# Fitting a minibinder to the strands and loop of GrlR

An exposed patch of β-sheet poses an awkward chemical problem. Greasy side chains that favour burial sit among charged and polar groups that are comfortable in water, and a binder must cover the former while repaying the latter for the water they lose. Our example is such a patch, with an adjoining loop, on GrlR, a negative regulator of bacterial type III secretion.

Every structure and outcome here is computed, and none has been confirmed by experiment.

The target sequence: MEAMYGLEFVSNTSDGGYGVVVMETGRVFGGDSSFVYIGSYKVENDIVKAEVKCTNDRGFLQSIFGDMKEFNIKLEGRPQRNEFVLQGHVVENPQMKIGVKFTRRAELP

The starting minibinder, 93 residues long: MPNAKILNAEILSEAQKRKVERVLREELGLSDEARITVDFAARRLLKNVGLAKVEVELPDGRRYEGSALYNVDEDDDSENGLEIHPSVLRRLN

Computed backbone of the complex, before any changes:
Amino acid sequence: MEAMYGLEFVSNTSDGGYGVVVMETGRVFGGDSSFVYIGSYKVENDIVKAEVKCTNDRGFLQSIFGDMKEFNIKLEGRPQRNEFVLQGHVVENPQMKIGVKFTRRAELP
Amino acid sequence: MPNAKILNAEILSEAQKRKVERVLREELGLSDEARITVDFAARRLLKNVGLAKVEVELPDGRRYEGSALYNVDEDDDSENGLEIHPSVLRRLN
């Protein structure tokens, strides 16, 4: 699991997008042009389960002008070495389903 | 003469194609008179996972579009091997 991954994600309720994440020792760190990703994952019986908090990285400006956007995603699936998909939903709105393709881009030092 | 067209769905069994129509009609509240087109090639993440495009035309000419997130277990050709989750529809005209 430990690597830097490129992400391609789609949702049944919003536009898709692209991002990057590092997964290491049960921790998830990454982001895209709009959000910072911080979370964790576990692997049990060849199933990875991840919980990731997504926070708008412009929080300073939003705290002086309005509320910061943040939400949580739960994902699960079977990992593979080079590419795999995790699937799940937004915790705050479970009808928002999401699929995320992970592509190994770099080994960690 | 079903009022459903399921395109680019070679990964699906015939039972799974029937599930696509049934689930979409049930979850979107569509009668048998609605014409549905579902295109599985709209955006693939992997061979078996992606976002299908959904188009609906009612008998009175109203047209809608939406999408459906799908996941197919390549080792299970029964209905249980297909997950599909439609979006809400958006009117086109």

Each variant makes one or more swaps in the binder and is compared with the incumbent, the best design so far.

1. Problem: Binder Ser67 grazes GrlR's Ser11 and Asn12, while binder Leu69 rests on its Gln87, Lys97 and Ile98. What does p.Ser67Tyr/p.Leu69Ile do to predicted affinity? Solution: It raises it, and both swaps are kept. Both new side chains pack on target Asn12, with Ile69 giving up target Gln87. Better coverage of the loop may explain the gain, though neither swap can claim it alone.

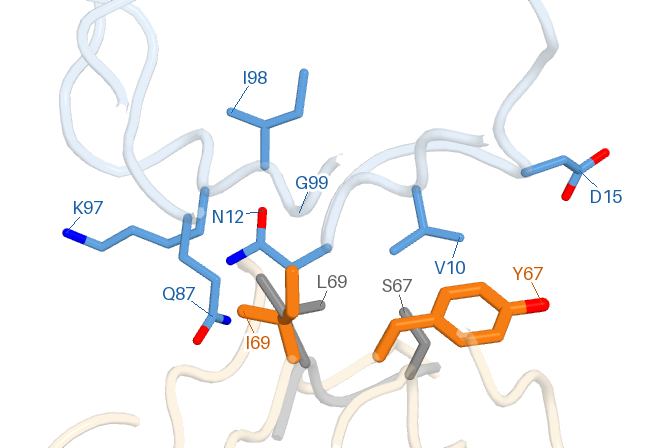
The swaps p.Ser67Tyr/p.Leu69Ile near GrlR's Asn12, Lys97 and Ile98, with old side chains gray, new ones orange and target residues blue. The close-ups each come from a single predicted structure, whose polar contacts are dashed; only those that persist from model to model count as bonds in the text.

2. Problem: Binder Arg43 forms a salt bridge with GrlR's Glu8, packs on its Val10, and hydrogen-bonds to its Tyr18 and Asp15 backbone. Binder Tyr67 and Ile69 share target Asn12. How does p.Arg43Glu/p.Tyr67Phe/p.Ile69Met fare against the incumbent? Solution: Far worse, by prediction, with no reliable binding arrangement emerging. Placing an acid opposite target Glu8 is the likeliest of three suspects.

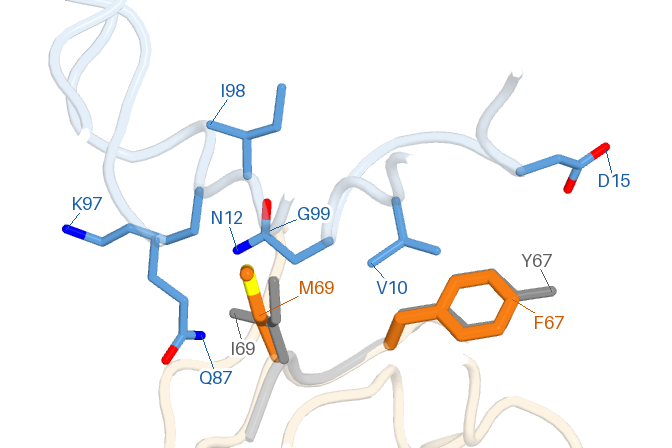
The swaps p.Tyr67Phe/p.Ile69Met, overlaid on the earlier design's pose, near GrlR's Asn12, Lys97 and Ile98.

3. Problem: Binder Leu46 lies against GrlR's Glu83, Val85 and Lys101, and binder Tyr67 against its Asn12. Should p.Leu46Tyr/p.Tyr67Asp go into affinity maturation? Solution: No; it is predicted to undermine binding. The binder's placement becomes uncertain, so new contacts cannot be read. Trading the ring at 67 for a short acid may cost loop packing, but Tyr46 could also be responsible.

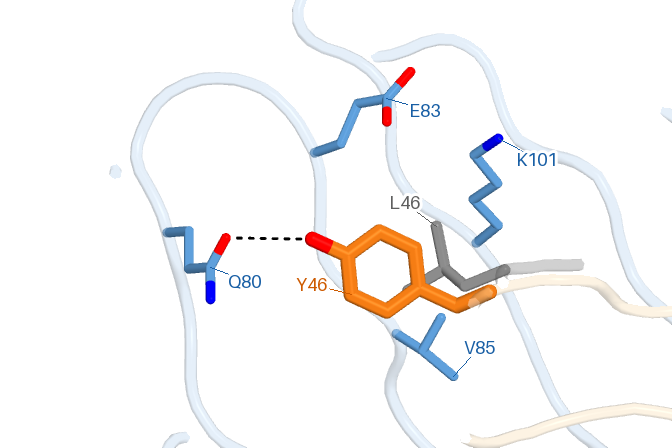
The swap p.Leu46Tyr near GrlR's Glu83, Val85 and Lys101.

4. Problem: Binder Leu51 only brushes GrlR's Val10, Ser11, Asn12 and Ser14. Does p.Leu51Ser leave the target more firmly bound? Solution: Yes, in the model, and it becomes the incumbent. Ser51 packs on target Val10 and hydrogen-bonds to the target's Ser11 backbone. Binder Tyr67 also reaches target Ser14 and Asp15, although a few contacts elsewhere lapse. A polar side chain probably suits this spot because it can satisfy exposed backbone, which leucine's cannot.

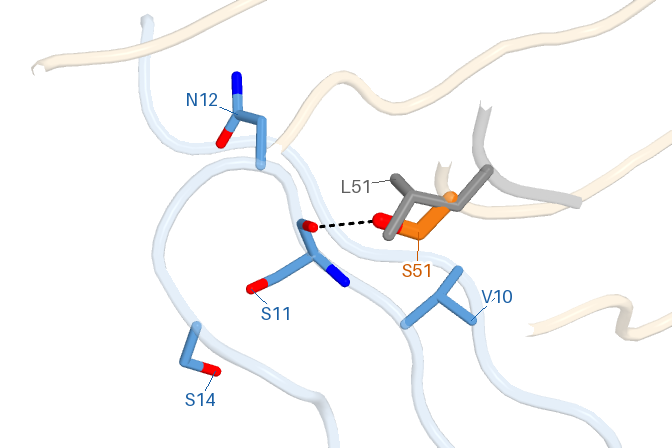
The swap p.Leu51Ser beside GrlR's Val10, Ser11, Asn12 and Ser14.

5. Problem: Binder Pro86 makes glancing contact with GrlR's Asn12. Does p.Pro86Lys favour or disfavour binding? Solution: The prediction disfavours it. Lys86 makes a backbone hydrogen bond to target Asn12, but binder His85 loses its own, and binder Ser51 lets go of the target's Ser11 backbone. Proline's rigid ring may help hold this stretch in position.

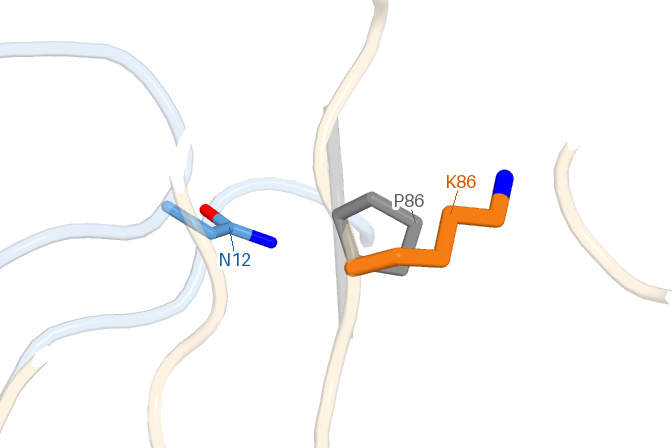
The swap p.Pro86Lys beside GrlR's Asn12.

6. Problem: Binder Asn71 now scarcely meets GrlR's Gln87. Would p.Asn71Ser be preferred over the incumbent? Solution: Yes; it is predicted to bind better and is carried forward. Ser71 touches target Gln87 just as faintly, so the contacts do not explain the improvement.

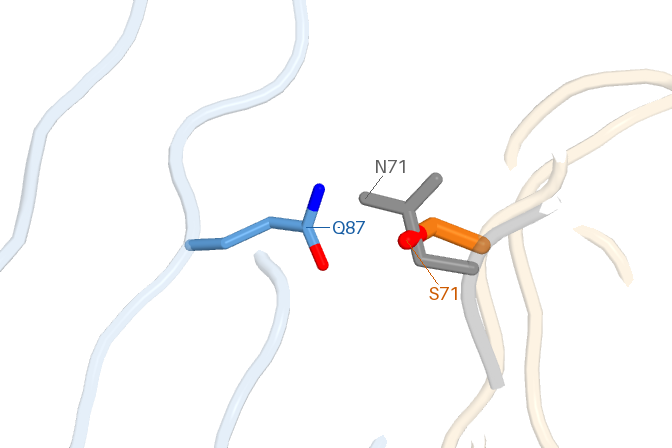
The swap p.Asn71Ser near GrlR's Gln87.

7. Problem: Binder Lys53 has no lasting contact with the target. What does p.Lys53Arg do to computed affinity? Solution: It leaves it about the same, and Lys53 stays. Arginine finds no partner either, and binder Ile69 slips off target Ser11. Exchanging one positive side chain for another away from the interface presumably matters little.

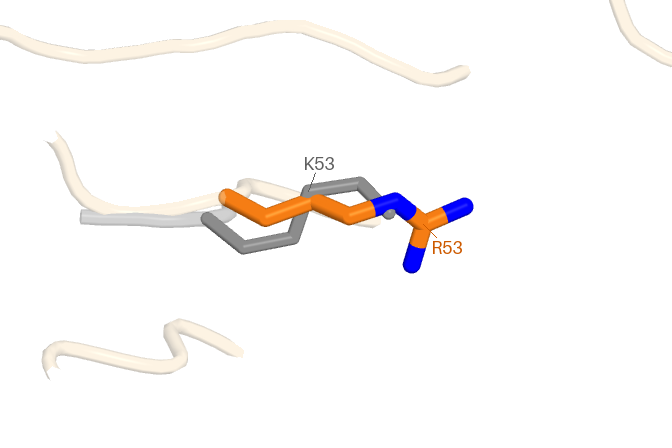
The swap p.Lys53Arg, with no target residue close enough to draw.

8. Problem: Binder His85 packs on GrlR's Lys97 and makes a backbone hydrogen bond to its Asn12. How does p.His85Trp compare with the incumbent? Solution: Its predicted binding is far worse. Tryptophan keeps both contacts, but binder Pro86 loses a backbone hydrogen bond to target Asn12, and binder Ile69 loses target Ser11. The larger ring may unsettle its present neighbours, though these small changes hardly account for so large a drop.

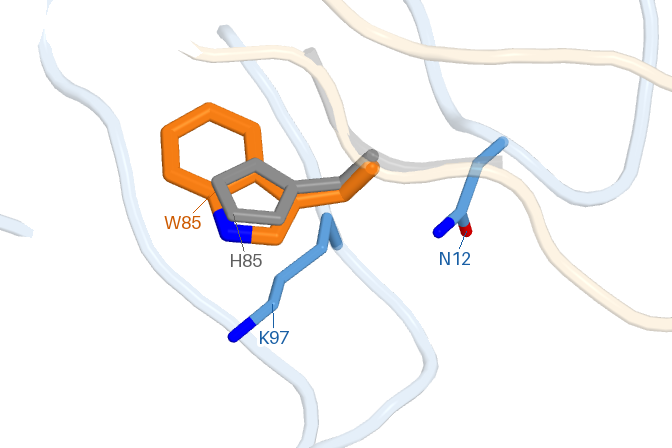
The swap p.His85Trp beside GrlR's Asn12 and Lys97.

9. Problem: Binder Leu46 touches GrlR's Val85; binder Ile69 spans its Val10, Ser11, Asn12, Lys97 and Ile98; binder His85 meets its Asn12 and Lys97. Does p.Leu46Asp/p.Ile69Leu/p.His85Trp belong in affinity maturation? Solution: Yes; it is predicted to boost binding, and all three swaps are kept. Asp46 and Trp85 retain their predecessors' contacts, while Leu69 narrows to target Val10, Lys97 and Ile98. Binder Val49 now packs on target Val85 and Gln87, and binder Ser71 hydrogen-bonds to that glutamine. Since Trp85 alone was costly, its effect seems to depend on its company; perhaps Leu69 accommodates it better.

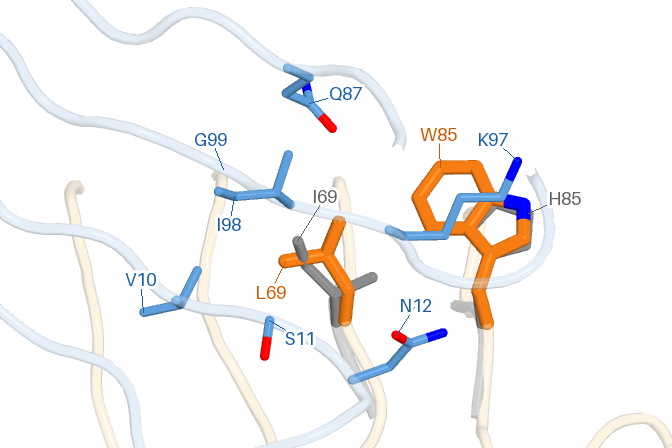
The swaps p.Ile69Leu/p.His85Trp near GrlR's Val10, Asn12, Lys97 and Ile98.

10. Problem: Binder Arg43 engages GrlR's Glu8, Val10, Asp15, Gly16 and Tyr18. Binder Ala68 skims target Asn12, to which binder Pro86 makes a backbone hydrogen bond. Does p.Arg43Asp/p.Ala68Leu/p.Pro86Ser hold the target more firmly? Solution: No, far less firmly in the prediction, which settles on no trustworthy pose. Aspartate probably repels target Glu8 and is too short for arginine's other contacts, though the companion swaps may contribute.

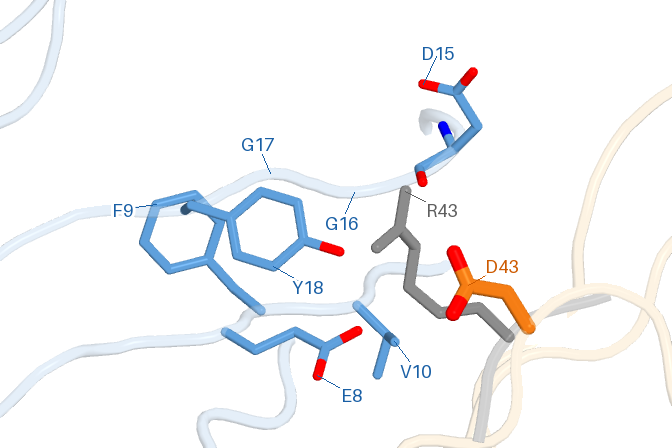
The swap p.Arg43Asp, overlaid on the earlier design's pose, near GrlR's Glu8, Val10, Asp15 and Tyr18.

11. Problem: Binder Arg43 pairs with GrlR's Glu8, binder Gly50 grazes its Val10, and binder Ser87 packs on its Asn12. Is p.Arg43Asn/p.Gly50Asn/p.Ser87Asp favourable for binding? Solution: It is strongly unfavourable in the model. Asn43 only brushes target Val10 and Asp15, Asn50 adds no contact, and Asp87 picks up target Thr13. Two hydrogen bonds elsewhere also vanish. Losing arginine's network may be costly even without introducing an acid at 43, although this variant cannot isolate that effect.

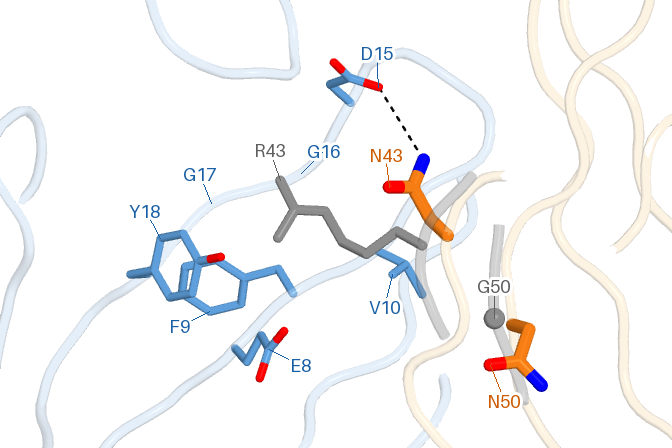
The swaps p.Arg43Asn/p.Gly50Asn near GrlR's Glu8, Val10, Asp15 and Tyr18.

12. Problem: Binder Ser51 packs on GrlR's Val10 and hydrogen-bonds to its Ser11 backbone. Would p.Ser51Gln engage the target better than the incumbent? Solution: No; the two are predicted to bind about equally, so serine stays. Glutamine keeps both contacts and adds a bond to the target's Ser14 backbone, but binder Arg43 loses its bond to the target's Asp15 backbone. With some packing also exchanged, gains and losses may simply cancel.

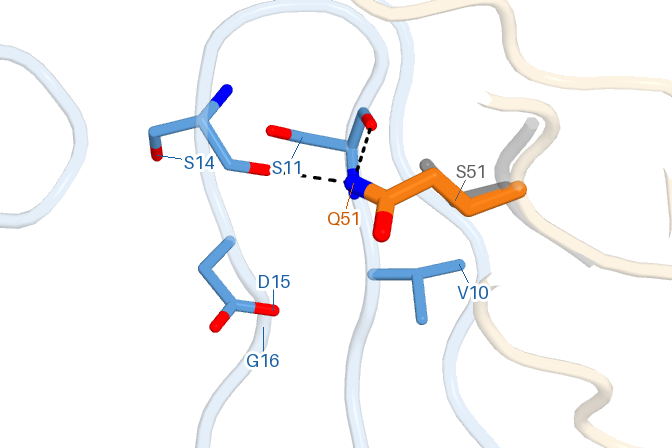
The swap p.Ser51Gln beside GrlR's Val10, Ser11 and Ser14.

13. Problem: Binder Ser51 meets GrlR's Val10 and Ser11, whereas binder Tyr70 and Val88 make no sustained target contact. What does p.Ser51Gln/p.Tyr70Trp/p.Val88Ala do to predicted affinity? Solution: It raises it, and all three swaps join the incumbent. Gln51 again bonds to the target's Ser11 and Ser14 backbone, while Trp70 and Ala88 stay off the interface. Glutamine alone was neutral, so one or both of the others probably help indirectly, in a way the contacts do not reveal.

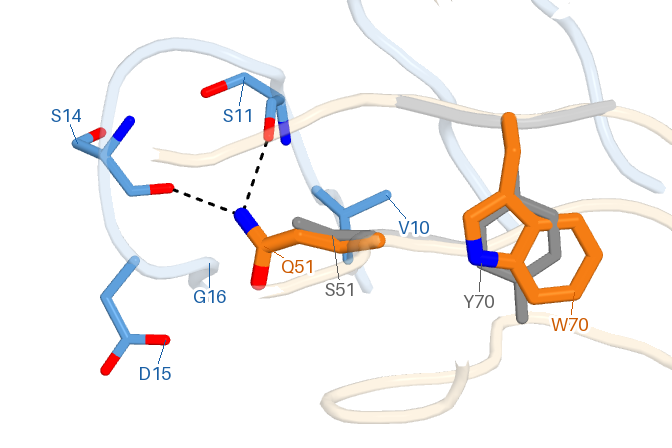
The swaps p.Ser51Gln/p.Tyr70Trp, with GrlR's Val10, Ser11 and Ser14.

14. Problem: Binder Asp46 touches GrlR's Val85, binder Gln51 bonds to its Ser11 and Ser14 backbone, and binder Tyr67 covers its loop from Asn12 to Asp15. How does p.Asp46Lys/p.Gln51Leu/p.Tyr67Ser fare? Solution: Far worse than the incumbent, as computed. Lys46 still packs on target Val85, but Leu51 and Ser67 make only faint contact, and binder Arg43 and Leu69 lose some packing. Surrendering both the hydrogen bonds and the aromatic cover around the loop is a plausible cause.

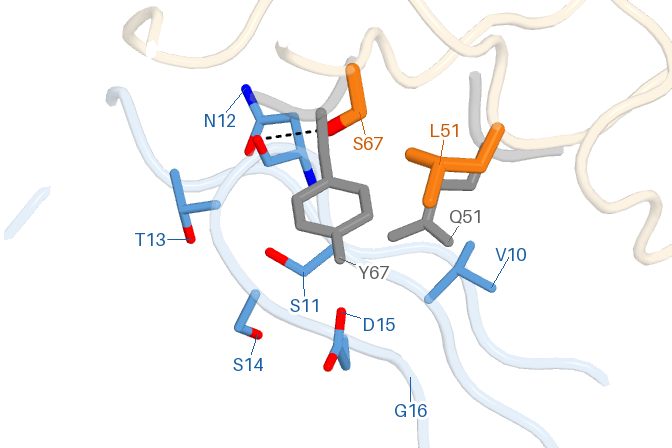
The swaps p.Gln51Leu/p.Tyr67Ser along GrlR's Val10 to Gly16.

15. Problem: Binder Asp46 rests on GrlR's Val85, and binder Ala68 skims its Asn12. Binder Ser87 bonds to that asparagine's backbone and packs on it and on target Thr13. Should p.Asp46Tyr/p.Ala68Gln/p.Ser87Thr go into affinity maturation? Solution: No; it is expected to undermine binding severely, and no dependable complex emerges. All three side chains grow, so crowding is possible, but the blame cannot be assigned.

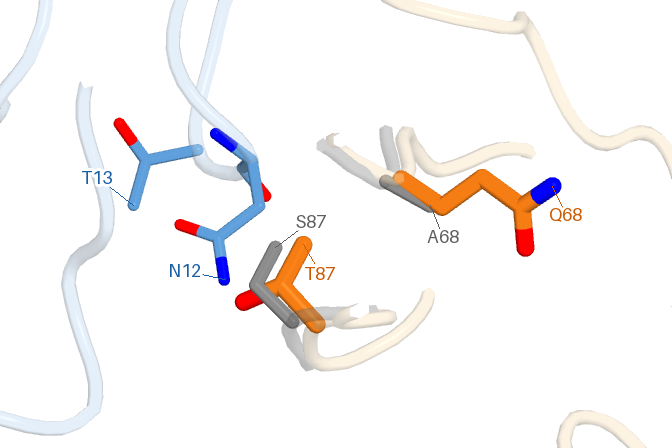
The swaps p.Ala68Gln/p.Ser87Thr near GrlR's Asn12 and Thr13.

16. Problem: Binder Ala68 lies at the fringe of GrlR's Asn12. Does p.Ala68Val leave the target more firmly bound? Solution: No, less firmly, according to the model. Valine makes the same faint contact, while binder Arg43 stops packing on target Tyr18. Extra bulk may nudge the binder out of position, a reading consistent with the leucine and glutamine variants here.

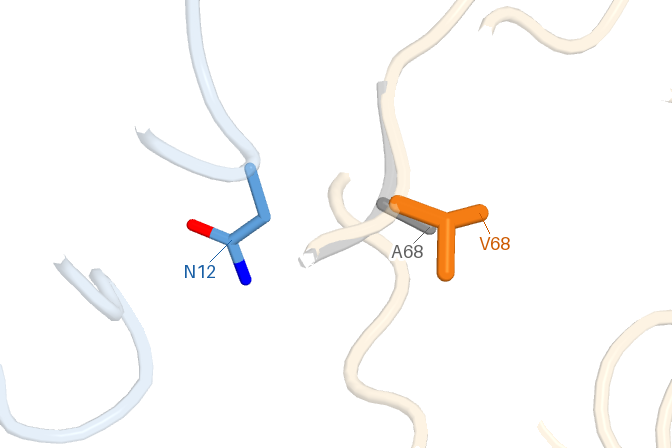
The swap p.Ala68Val near GrlR's Asn12.

17. Problem: Binder Arg43 pairs with GrlR's Glu8, binder Arg44 has no regular target partner, and binder Leu69 packs on target Val10, Lys97 and Ile98. Does p.Arg43Glu/p.Arg44Ala/p.Leu69Phe favour or disfavour binding? Solution: It heavily disfavours predicted binding. Glu43 keeps target Val10 but sits close to the like charge of target Glu8, and Ala44 stays out of contact. Phe69 spreads onto target Asn12, Gln87 and Gly99, yet any benefit is probably overwhelmed by turning a salt bridge into a repulsion.

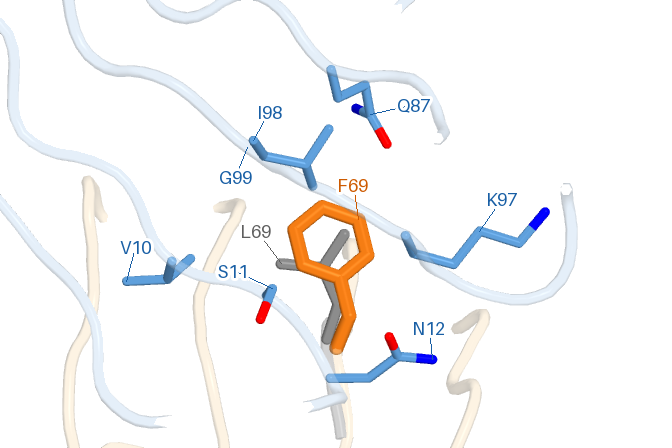
The swap p.Leu69Phe among GrlR's Val10, Asn12, Gln87, Lys97, Ile98 and Gly99.

The best design overall is variant 13, predicted to bind far better than the start and with a confidently modelled interface. It carries p.Leu46Asp/p.Leu51Gln/p.Ser67Tyr/p.Tyr70Trp/p.Asn71Ser/p.His85Trp/p.Val88Ala, with position 69 back at its original leucine.

Its sequence: MPNAKILNAEILSEAQKRKVERVLREELGLSDEARITVDFAARRLDKNVGQAKVEVELPDGRRYEGYALWSVDEDDDSENGLEIWPSALRRLN

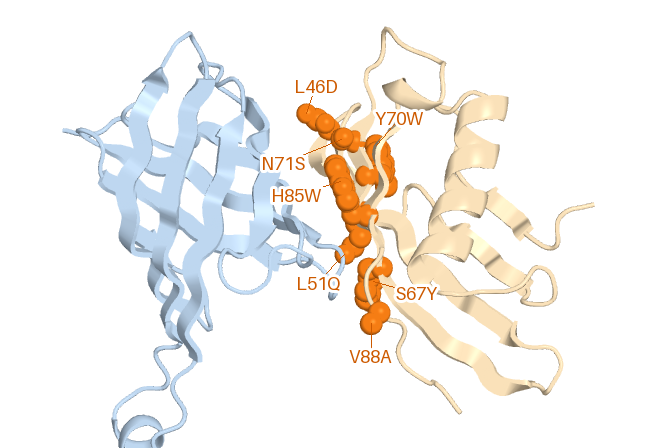
The final complex, with GrlR pale blue, the binder pale orange and side chains that differ from the start as orange spheres.

So what does GrlR want from a binder? On its strands, the predictions favour arginine at binder position 43, pairing with target Glu8 and hydrogen-bonding to target Tyr18. Aliphatic side chains supply much of the packing: binder Leu69 covers target Val10, Lys97 and Ile98, and binder Val49 covers target Val85 and Gln87. Binder Leu45, never swapped, lies across target Glu8, Val10, Val85 and Gly99 to Lys101, with a backbone hydrogen bond to that lysine.

Around the target's loop, the predictions favour a hydrogen-bonding serine or glutamine at binder position 51, a broad tyrosine at 67, and a small serine at 87 against target Asn12 and Thr13. Binder Trp85 meets target Asn12 and Lys97, but is favoured only after arriving together with binder Asp46 and Leu69.

The models argue against an acid or a short amide at binder position 43, leucine at 51, side chains larger than alanine at 68, and replacing Pro86. The warning about 43 rests on variants with several swaps, but all of them point the same way.